# Nanobody design against a Sporolactobacillus LysR-family protein

The target is a regulatory helix-turn-helix protein of the LysR family from Sporolactobacillus.

Target sequence, possibly one domain of the protein: MTIDQLETFLAVVNNKGFRHASRKLFLTQPTVTTRIQMLERELNATLFIRSRRHFSLSNQGAVLLPYAQTILLLYHQAKEELRNA

Starting nanobody, numbered sequentially rather than by an antibody scheme: QVQLQESGGGLVQAGGSLRLSCAASGRTELIVATGWFRQAPGKEREFVAAISFDALIIKYVDSVKGRFTISRDNSKNTVYLEMNSLKPEDTAVYYCGAANDVYSPGRSPDEYDYWGQGTQVTVSS

All structures and binding outcomes described here are computed, not measured.

## CDR1 and the neighbouring loops

Q: What does L to I at position 30, in the binder's CDR1, do to the starting design?

A: Predicted affinity is much higher. L30 only grazes the target's V13, N14, L65 and Q69, whereas I30 rests against N14. The binder's R27 also gains hydrogen bonds to the target backbone at V13 and N14, and settles against K16. Isoleucine branches closer to the backbone than leucine, which may shape the loop to suit this patch. This design becomes the reference, the best so far, on which further mutations are made and judged.

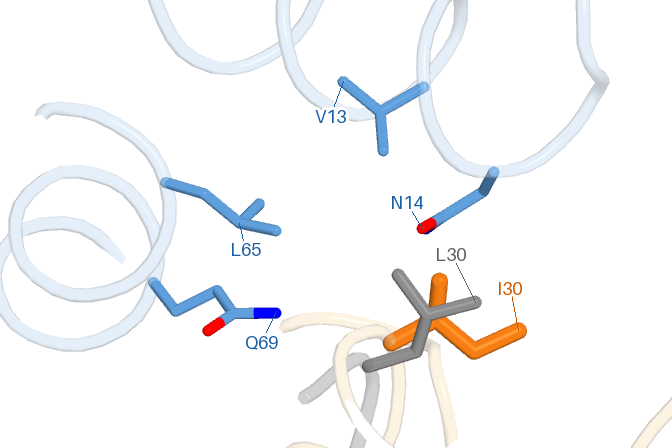
L to I at position 30, with the old side chain gray, the new one orange, and target residues V13, N14, L65 and Q69 blue. The close-ups each come from a single predicted structure, whose polar contacts are dashed; some don't hold up in repeat predictions, and the text doesn't count them.

Q: How does V to L at position 32, also in CDR1, compare with the reference?

A: It is predicted to bind much worse. V32 lies against the target's Q69 and L73, but with L32 the binder cannot be placed reliably. Both side chains are hydrophobic, so leucine's extra length or different branching is the likely difficulty.

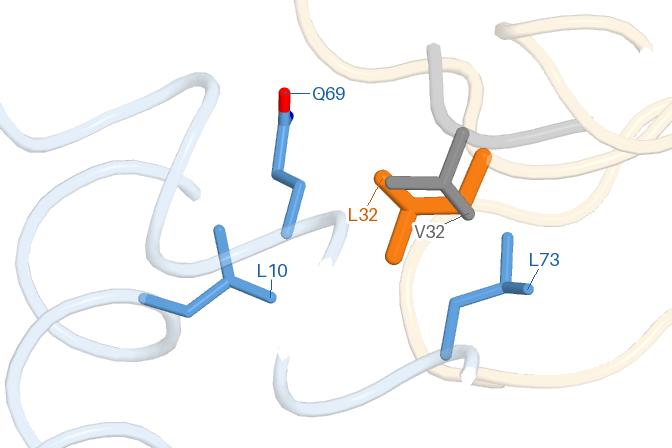
V to L at position 32, with target residues L10, Q69 and L73.

Q: What follows from D to T at position 101, in CDR3?

A: The mutation is predicted to be strongly deleterious, and the binding arrangement becomes uncertain. D101 has no lasting contact with the target in the reference, so the contacts do not explain the loss.

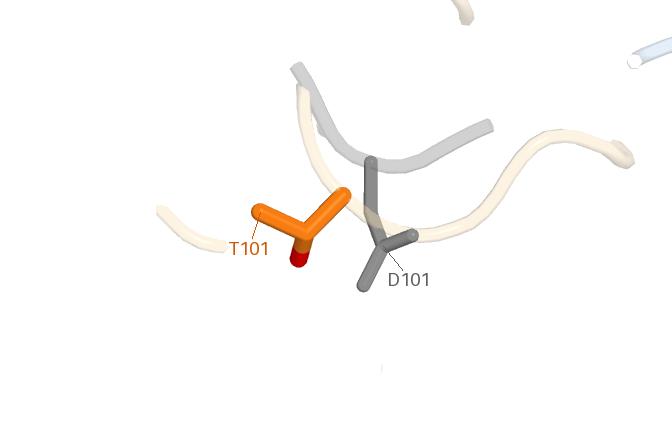
D to T at position 101, with no target residue close enough to draw.

Q: What if V to L at position 32 comes with P to A at position 109, in CDR3?

A: Predicted affinity is much lower, and no dependable complex emerges. The binder's P109 makes no regular contact with the target. L32 alone is enough for a large loss, and alanine at 109 does not rescue it.

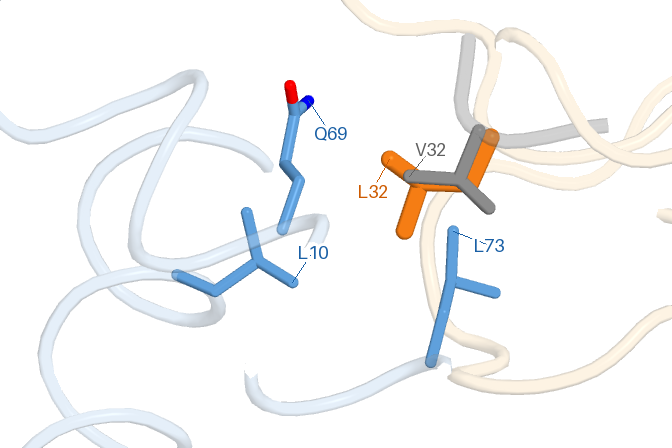
V to L at position 32, near the target's L10, Q69 and L73.

Q: And V to L at position 32 with D to N at position 54, in CDR2?

A: This design is predicted to bind far worse. L32 keeps valine's contact with the target's Q69 but loses L73, while N54 preserves the hydrogen bond to T70. The binder's S52 gains contact with L73, but its F53 leaves the target's P66 and L73, and its N100 loses a backbone hydrogen bond to N14. These scattered changes suggest that a larger residue at 32 shifts how the whole binder sits.

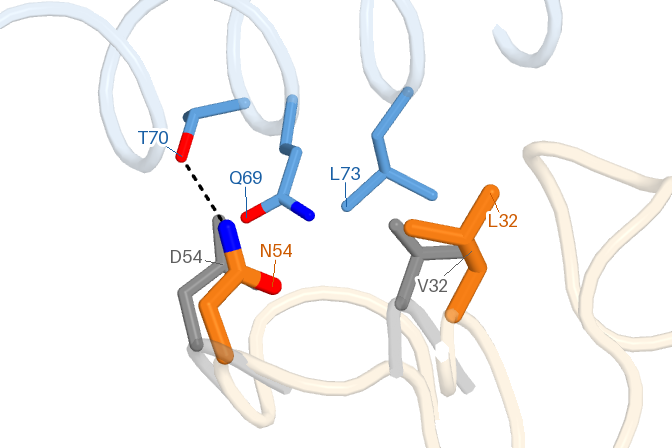
V to L at position 32 and D to N at position 54, with target residues Q69, T70 and L73.

Q: How does V to L at position 32 fare alongside E to D at position 111, in CDR3?

A: The pair is predicted to be highly deleterious, leaving the binder's placement unresolved. Its E111 has no stable target contact, and shortening this acidic side chain does not make up for replacing V32.

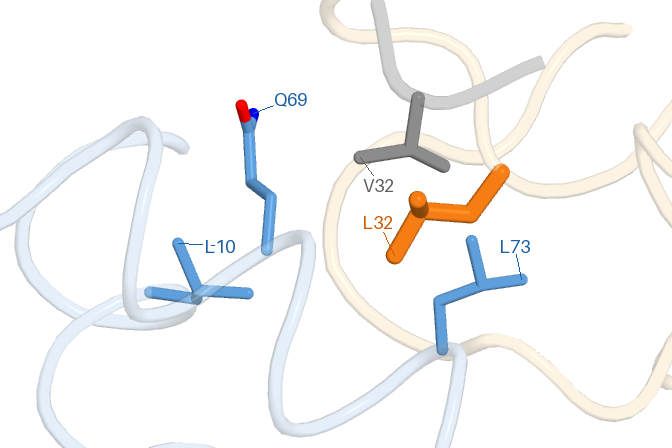
V to L at position 32, beside the target's L10, Q69 and L73.

## CDR3 and the target's L10, L72 and H76

Q: What is the effect of V to L at position 102, in CDR3?

A: Predicted affinity is far lower. V102 nestles against the target's L10 and L72, a hydrophobic patch that suits a nonpolar side chain. With L102 there is no trustworthy model of the complex, which suggests that shape matters here as well as hydrophobicity.

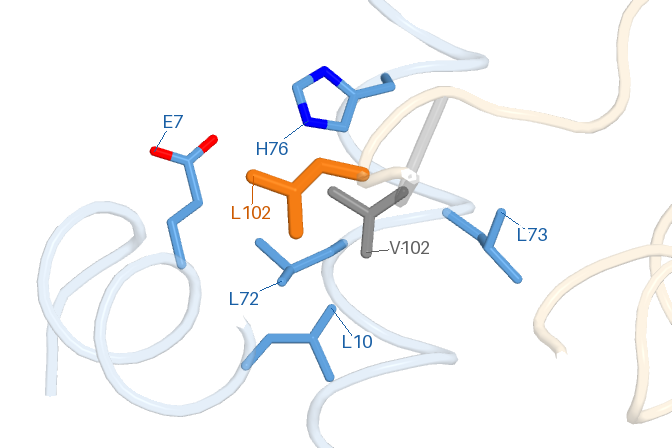
V to L at position 102, with target residues E7, L10, L72, L73 and H76.

Q: What about R to E at position 27, in CDR1, with V to Y at position 102?

A: The design is predicted to bind much worse, with no clear binding arrangement. Glutamate removes the like-charge pairing between the binder's R27 and the target's K16, but cannot donate arginine's hydrogen bonds to the target backbone. Tyrosine is also much bulkier than valine. Either mutation could be responsible.

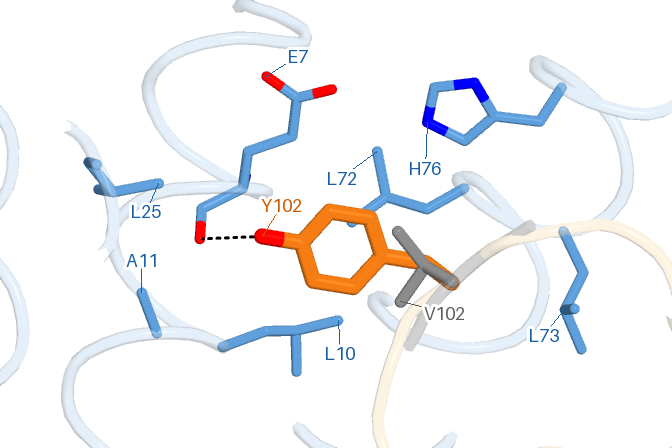
V to Y at position 102, with target residues E7, L10, A11, L25, L72, L73 and H76.

Q: How do I to L at position 57, in CDR2, and Y to P at position 103, in CDR3, fare together?

A: They are predicted to be strongly deleterious. In the reference, I57 leans on the target's Q77, and Y103 only brushes its L73 and H76. The new contacts cannot be established. Proline may distort CDR3 by restricting its backbone, but its effect cannot be separated from that of L57.

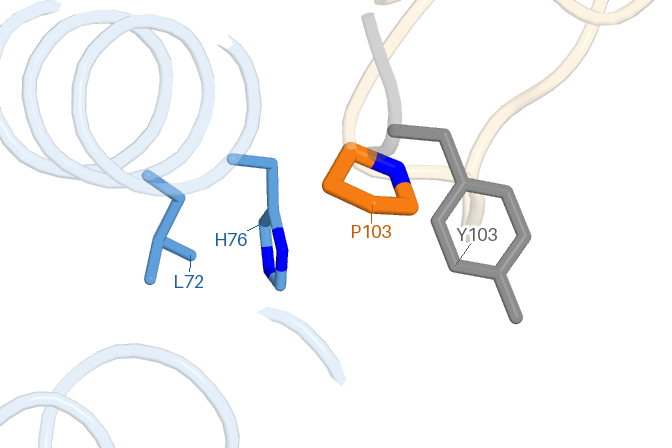
Y to P at position 103, with target residues L72 and H76.

## Charged positions in CDR2 and CDR1

Q: What happens with K to R at position 59, in CDR2?

A: Predicted affinity is lower. R59 keeps lysine's salt bridge to the target's E80 and adds a hydrogen bond to Q77, but the binder's I30 loses its contact with the target's N14. Accommodating the larger charged group may cost more elsewhere than the new bond provides.

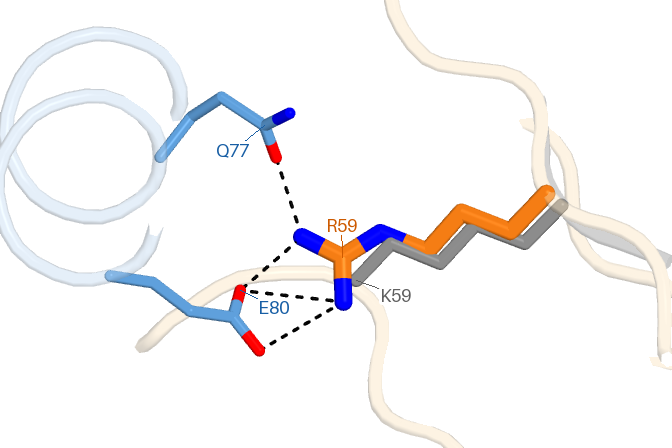
K to R at position 59, with target residues Q77 and E80.

Q: What comes of E to I at position 29, in CDR1, with L to T at position 56, in CDR2?

A: This design is predicted to bind far worse, and its position on the target is uncertain. E29 lies against the target's L65 and hydrogen-bonds through its own backbone to Q69, while L56 scarcely reaches the target's T70. Position 29 has more contact to lose, though neither mutation is tested alone.

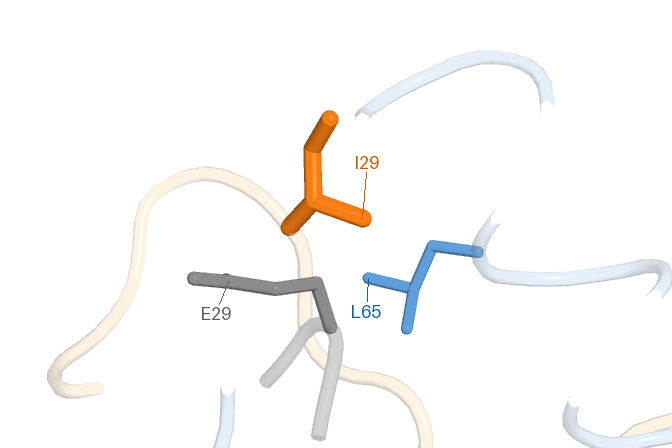
E to I at position 29, laid onto the earlier design's pose, with target residue L65.

Q: What if CDR1 carries both E to L at position 29 and V to T at position 32?

A: Predicted affinity is much lower, without a reliable complex to inspect. Threonine is about valine's size but brings a hydroxyl to a site next to the target's hydrophobic L73. That mismatch may contribute, as may the loss of the binder's E29 side chain.

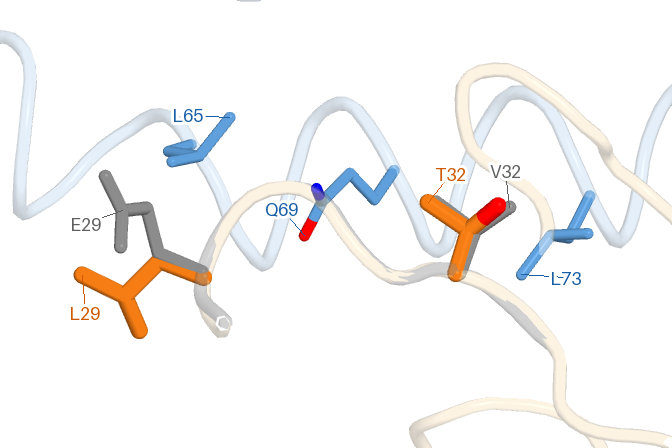
E to L at position 29 and V to T at position 32, laid onto the earlier design's pose, with target residues L65, Q69 and L73.

Q: How does R to K at position 27 combine with I to M at position 57?

A: The combination is predicted to be highly deleterious, and its contacts are unresolved. Lysine keeps the charge but lacks arginine's broad guanidinium group, so it may not reproduce the bonds to the target backbone at V13 and N14. Flexible methionine could also disturb the contact with the target's Q77.

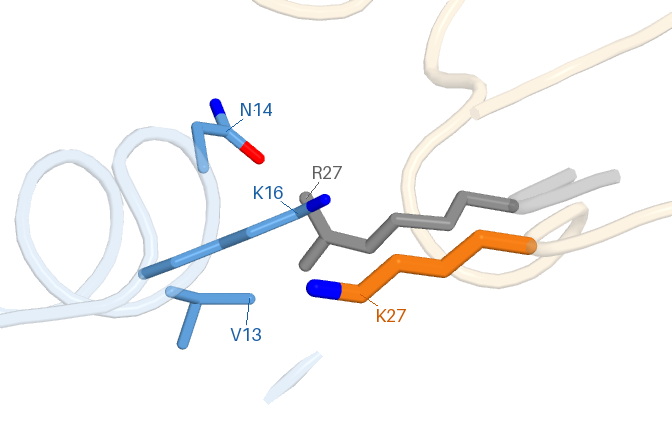
R to K at position 27, with target residues V13, N14 and K16.

Q: And R to T at position 27 with V to Y at position 102?

A: The design is predicted to bind much worse and cannot be positioned with confidence. Threonine is probably too short to make R27's hydrogen bonds, and tyrosine may crowd the target's L10 and L72. Their separate effects are unknown.

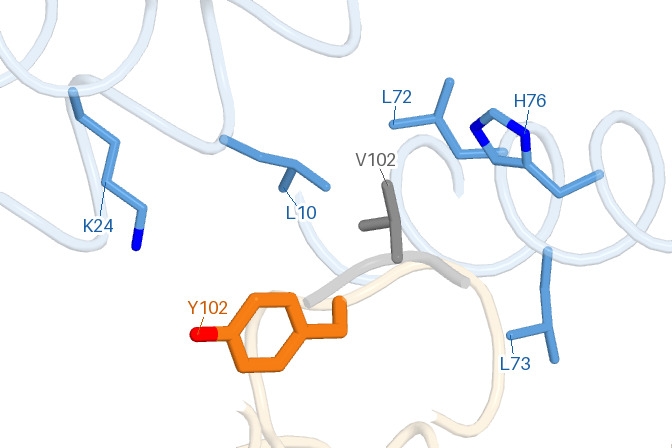
V to Y at position 102, with target residues L10, K24, L72, L73 and H76.

## The loops around the target's N14 and L73

Q: What results from I to L at position 30 with N to R at position 100, in CDR3?

A: Predicted affinity is far lower. L30 only skims the target's V13, N14 and Q69, and the binder's R27 loses its bonds to the target backbone and its close fit against K16. R100 bonds to the backbone of the target's N14, whereas N100 reaches that residue through its own backbone. Undoing the first mutation plausibly accounts for the loss, so the effect of R100 remains unclear.

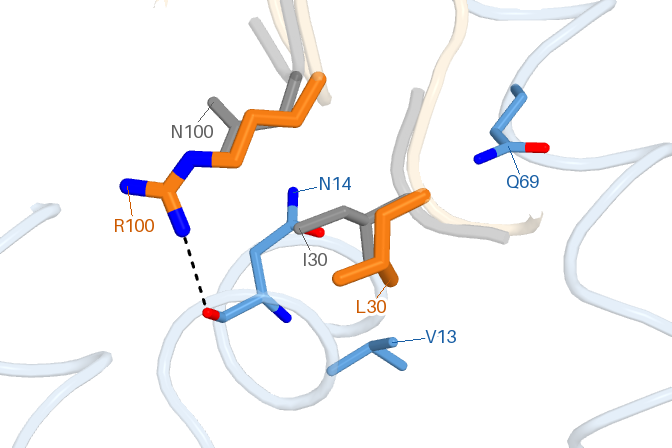
I to L at position 30 and N to R at position 100, with target residues V13, N14 and Q69.

Q: What do F to A at position 53 and D to Y at position 54 do in CDR2?

A: Together they are predicted to be deleterious. F53 spreads across the target's P66, Q69, T70 and L73, while A53 makes only faint contact with L73. Y54 reaches P66 but gives up aspartate's hydrogen bond to T70. An aromatic ring one position along apparently does not replace what is lost.

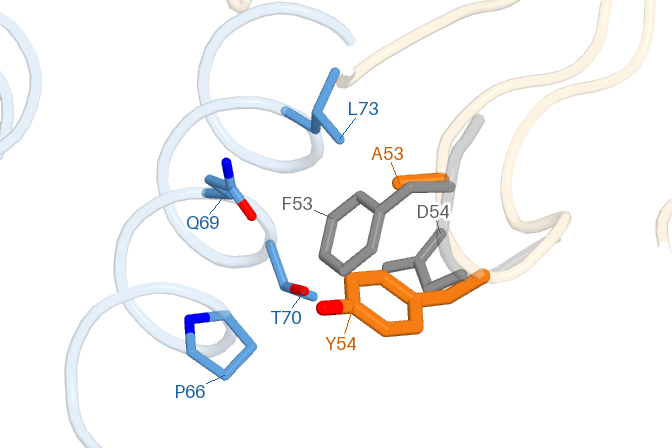
F to A at position 53 and D to Y at position 54, with target residues P66, Q69, T70 and L73.

Q: How does the binder respond to V to G at position 102?

A: It is predicted to bind far worse, with no convincing placement. Glycine removes the side chain that meets the target's L10 and L72, and may loosen the loop. Since leucine also fares poorly, this site seems to favor valine's particular size and shape.

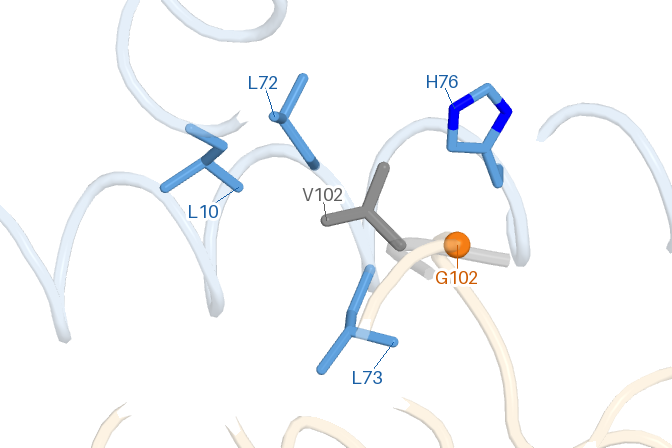
V to G at position 102, laid onto the earlier design's pose, with target residues L10, L72, L73 and H76.

Q: What about E to P at position 29 with I to L at position 30?

A: Predicted affinity is much lower, and the structure of the complex is uncertain. Proline constrains the backbone and lacks an amide hydrogen, so it may disrupt E29's backbone bond to the target's Q69. However, the return to L30, with its looser fit at the target's N14, could suffice to explain the loss.

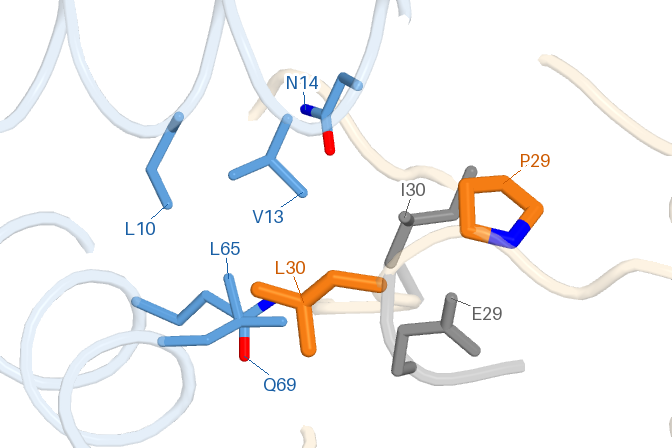
E to P at position 29 and I to L at position 30, laid onto the earlier design's pose, with target residues L10, V13, N14, L65 and Q69.

Q: What do N to A at position 100 and G to F at position 106 do in CDR3?

A: Together they are predicted to be strongly beneficial. A100 keeps the backbone hydrogen bond to the target's N14, which needs no asparagine side chain. G106 has no persistent contact, whereas F106 lies against the target's L73. The binder's K59 also gains a hydrogen bond to the target's Q77, and its D101 forms a salt bridge with the target's K24. Covering leucine with an aromatic ring may help, as may a smaller residue at 100, but neither mutation is isolated. This design becomes the reference.

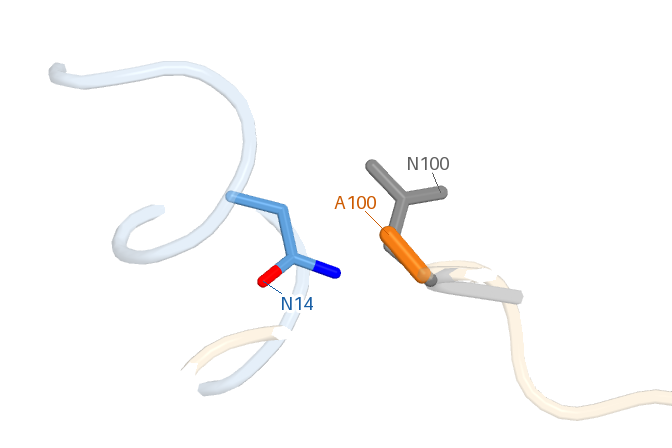
N to A at position 100, with target residue N14.

## The whole interface

The best design overall carries L to I at position 30, N to A at position 100 and G to F at position 106. It is predicted to bind far better than the starting nanobody, and its interface is modelled with confidence.

Final sequence: QVQLQESGGGLVQAGGSLRLSCAASGRTEIIVATGWFRQAPGKEREFVAAISFDALIIKYVDSVKGRFTISRDNSKNTVYLEMNSLKPEDTAVYYCGAAADVYSPFRSPDEYDYWGQGTQVTVSS

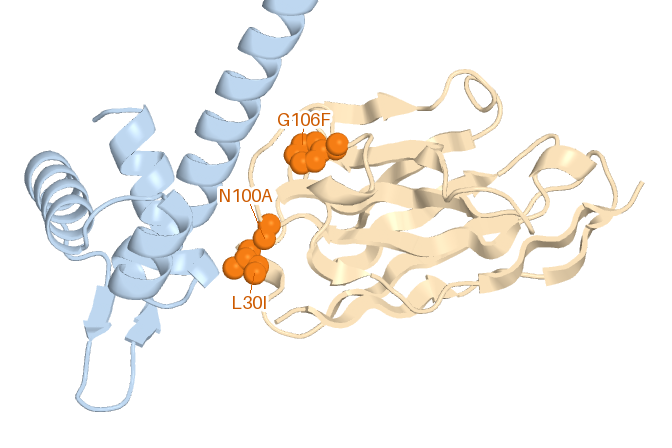
The final complex, with the target pale blue, the binder pale orange, and side chains that differ from the start as orange spheres.

The predictions favor a hydrophobic centre around the target's L73, covered by the binder's V32, F53, I57, V102 and F106. Compact valines suit positions 32 and 102, with V102 also meeting the target's L10, L72 and H76. Aromatic rings at 53 and 106 and alanine at 100 appear suitable, though the evidence comes from paired mutations.

Around this centre, the favored design has polar links from binder to target: R27 to the backbone of V13 and N14, D54 to T70, K59 to Q77 and E80, D101 to K24, and S104 to E80. The backbones of the binder's E29 and A100 bond to Q69 and N14, respectively. Isoleucine is preferred to leucine at 30, perhaps for loop shape, since I30 is not among the final design's main contacts.

The predictions argue against leucine at binder positions 30, 32 or 102, glycine at 102, threonine at 101 and arginine at 59. Less directly, they discourage replacing R27 or E29 or putting proline at 103. They favor keeping the closely fitted side chains and adding hydrophobic contact beside them.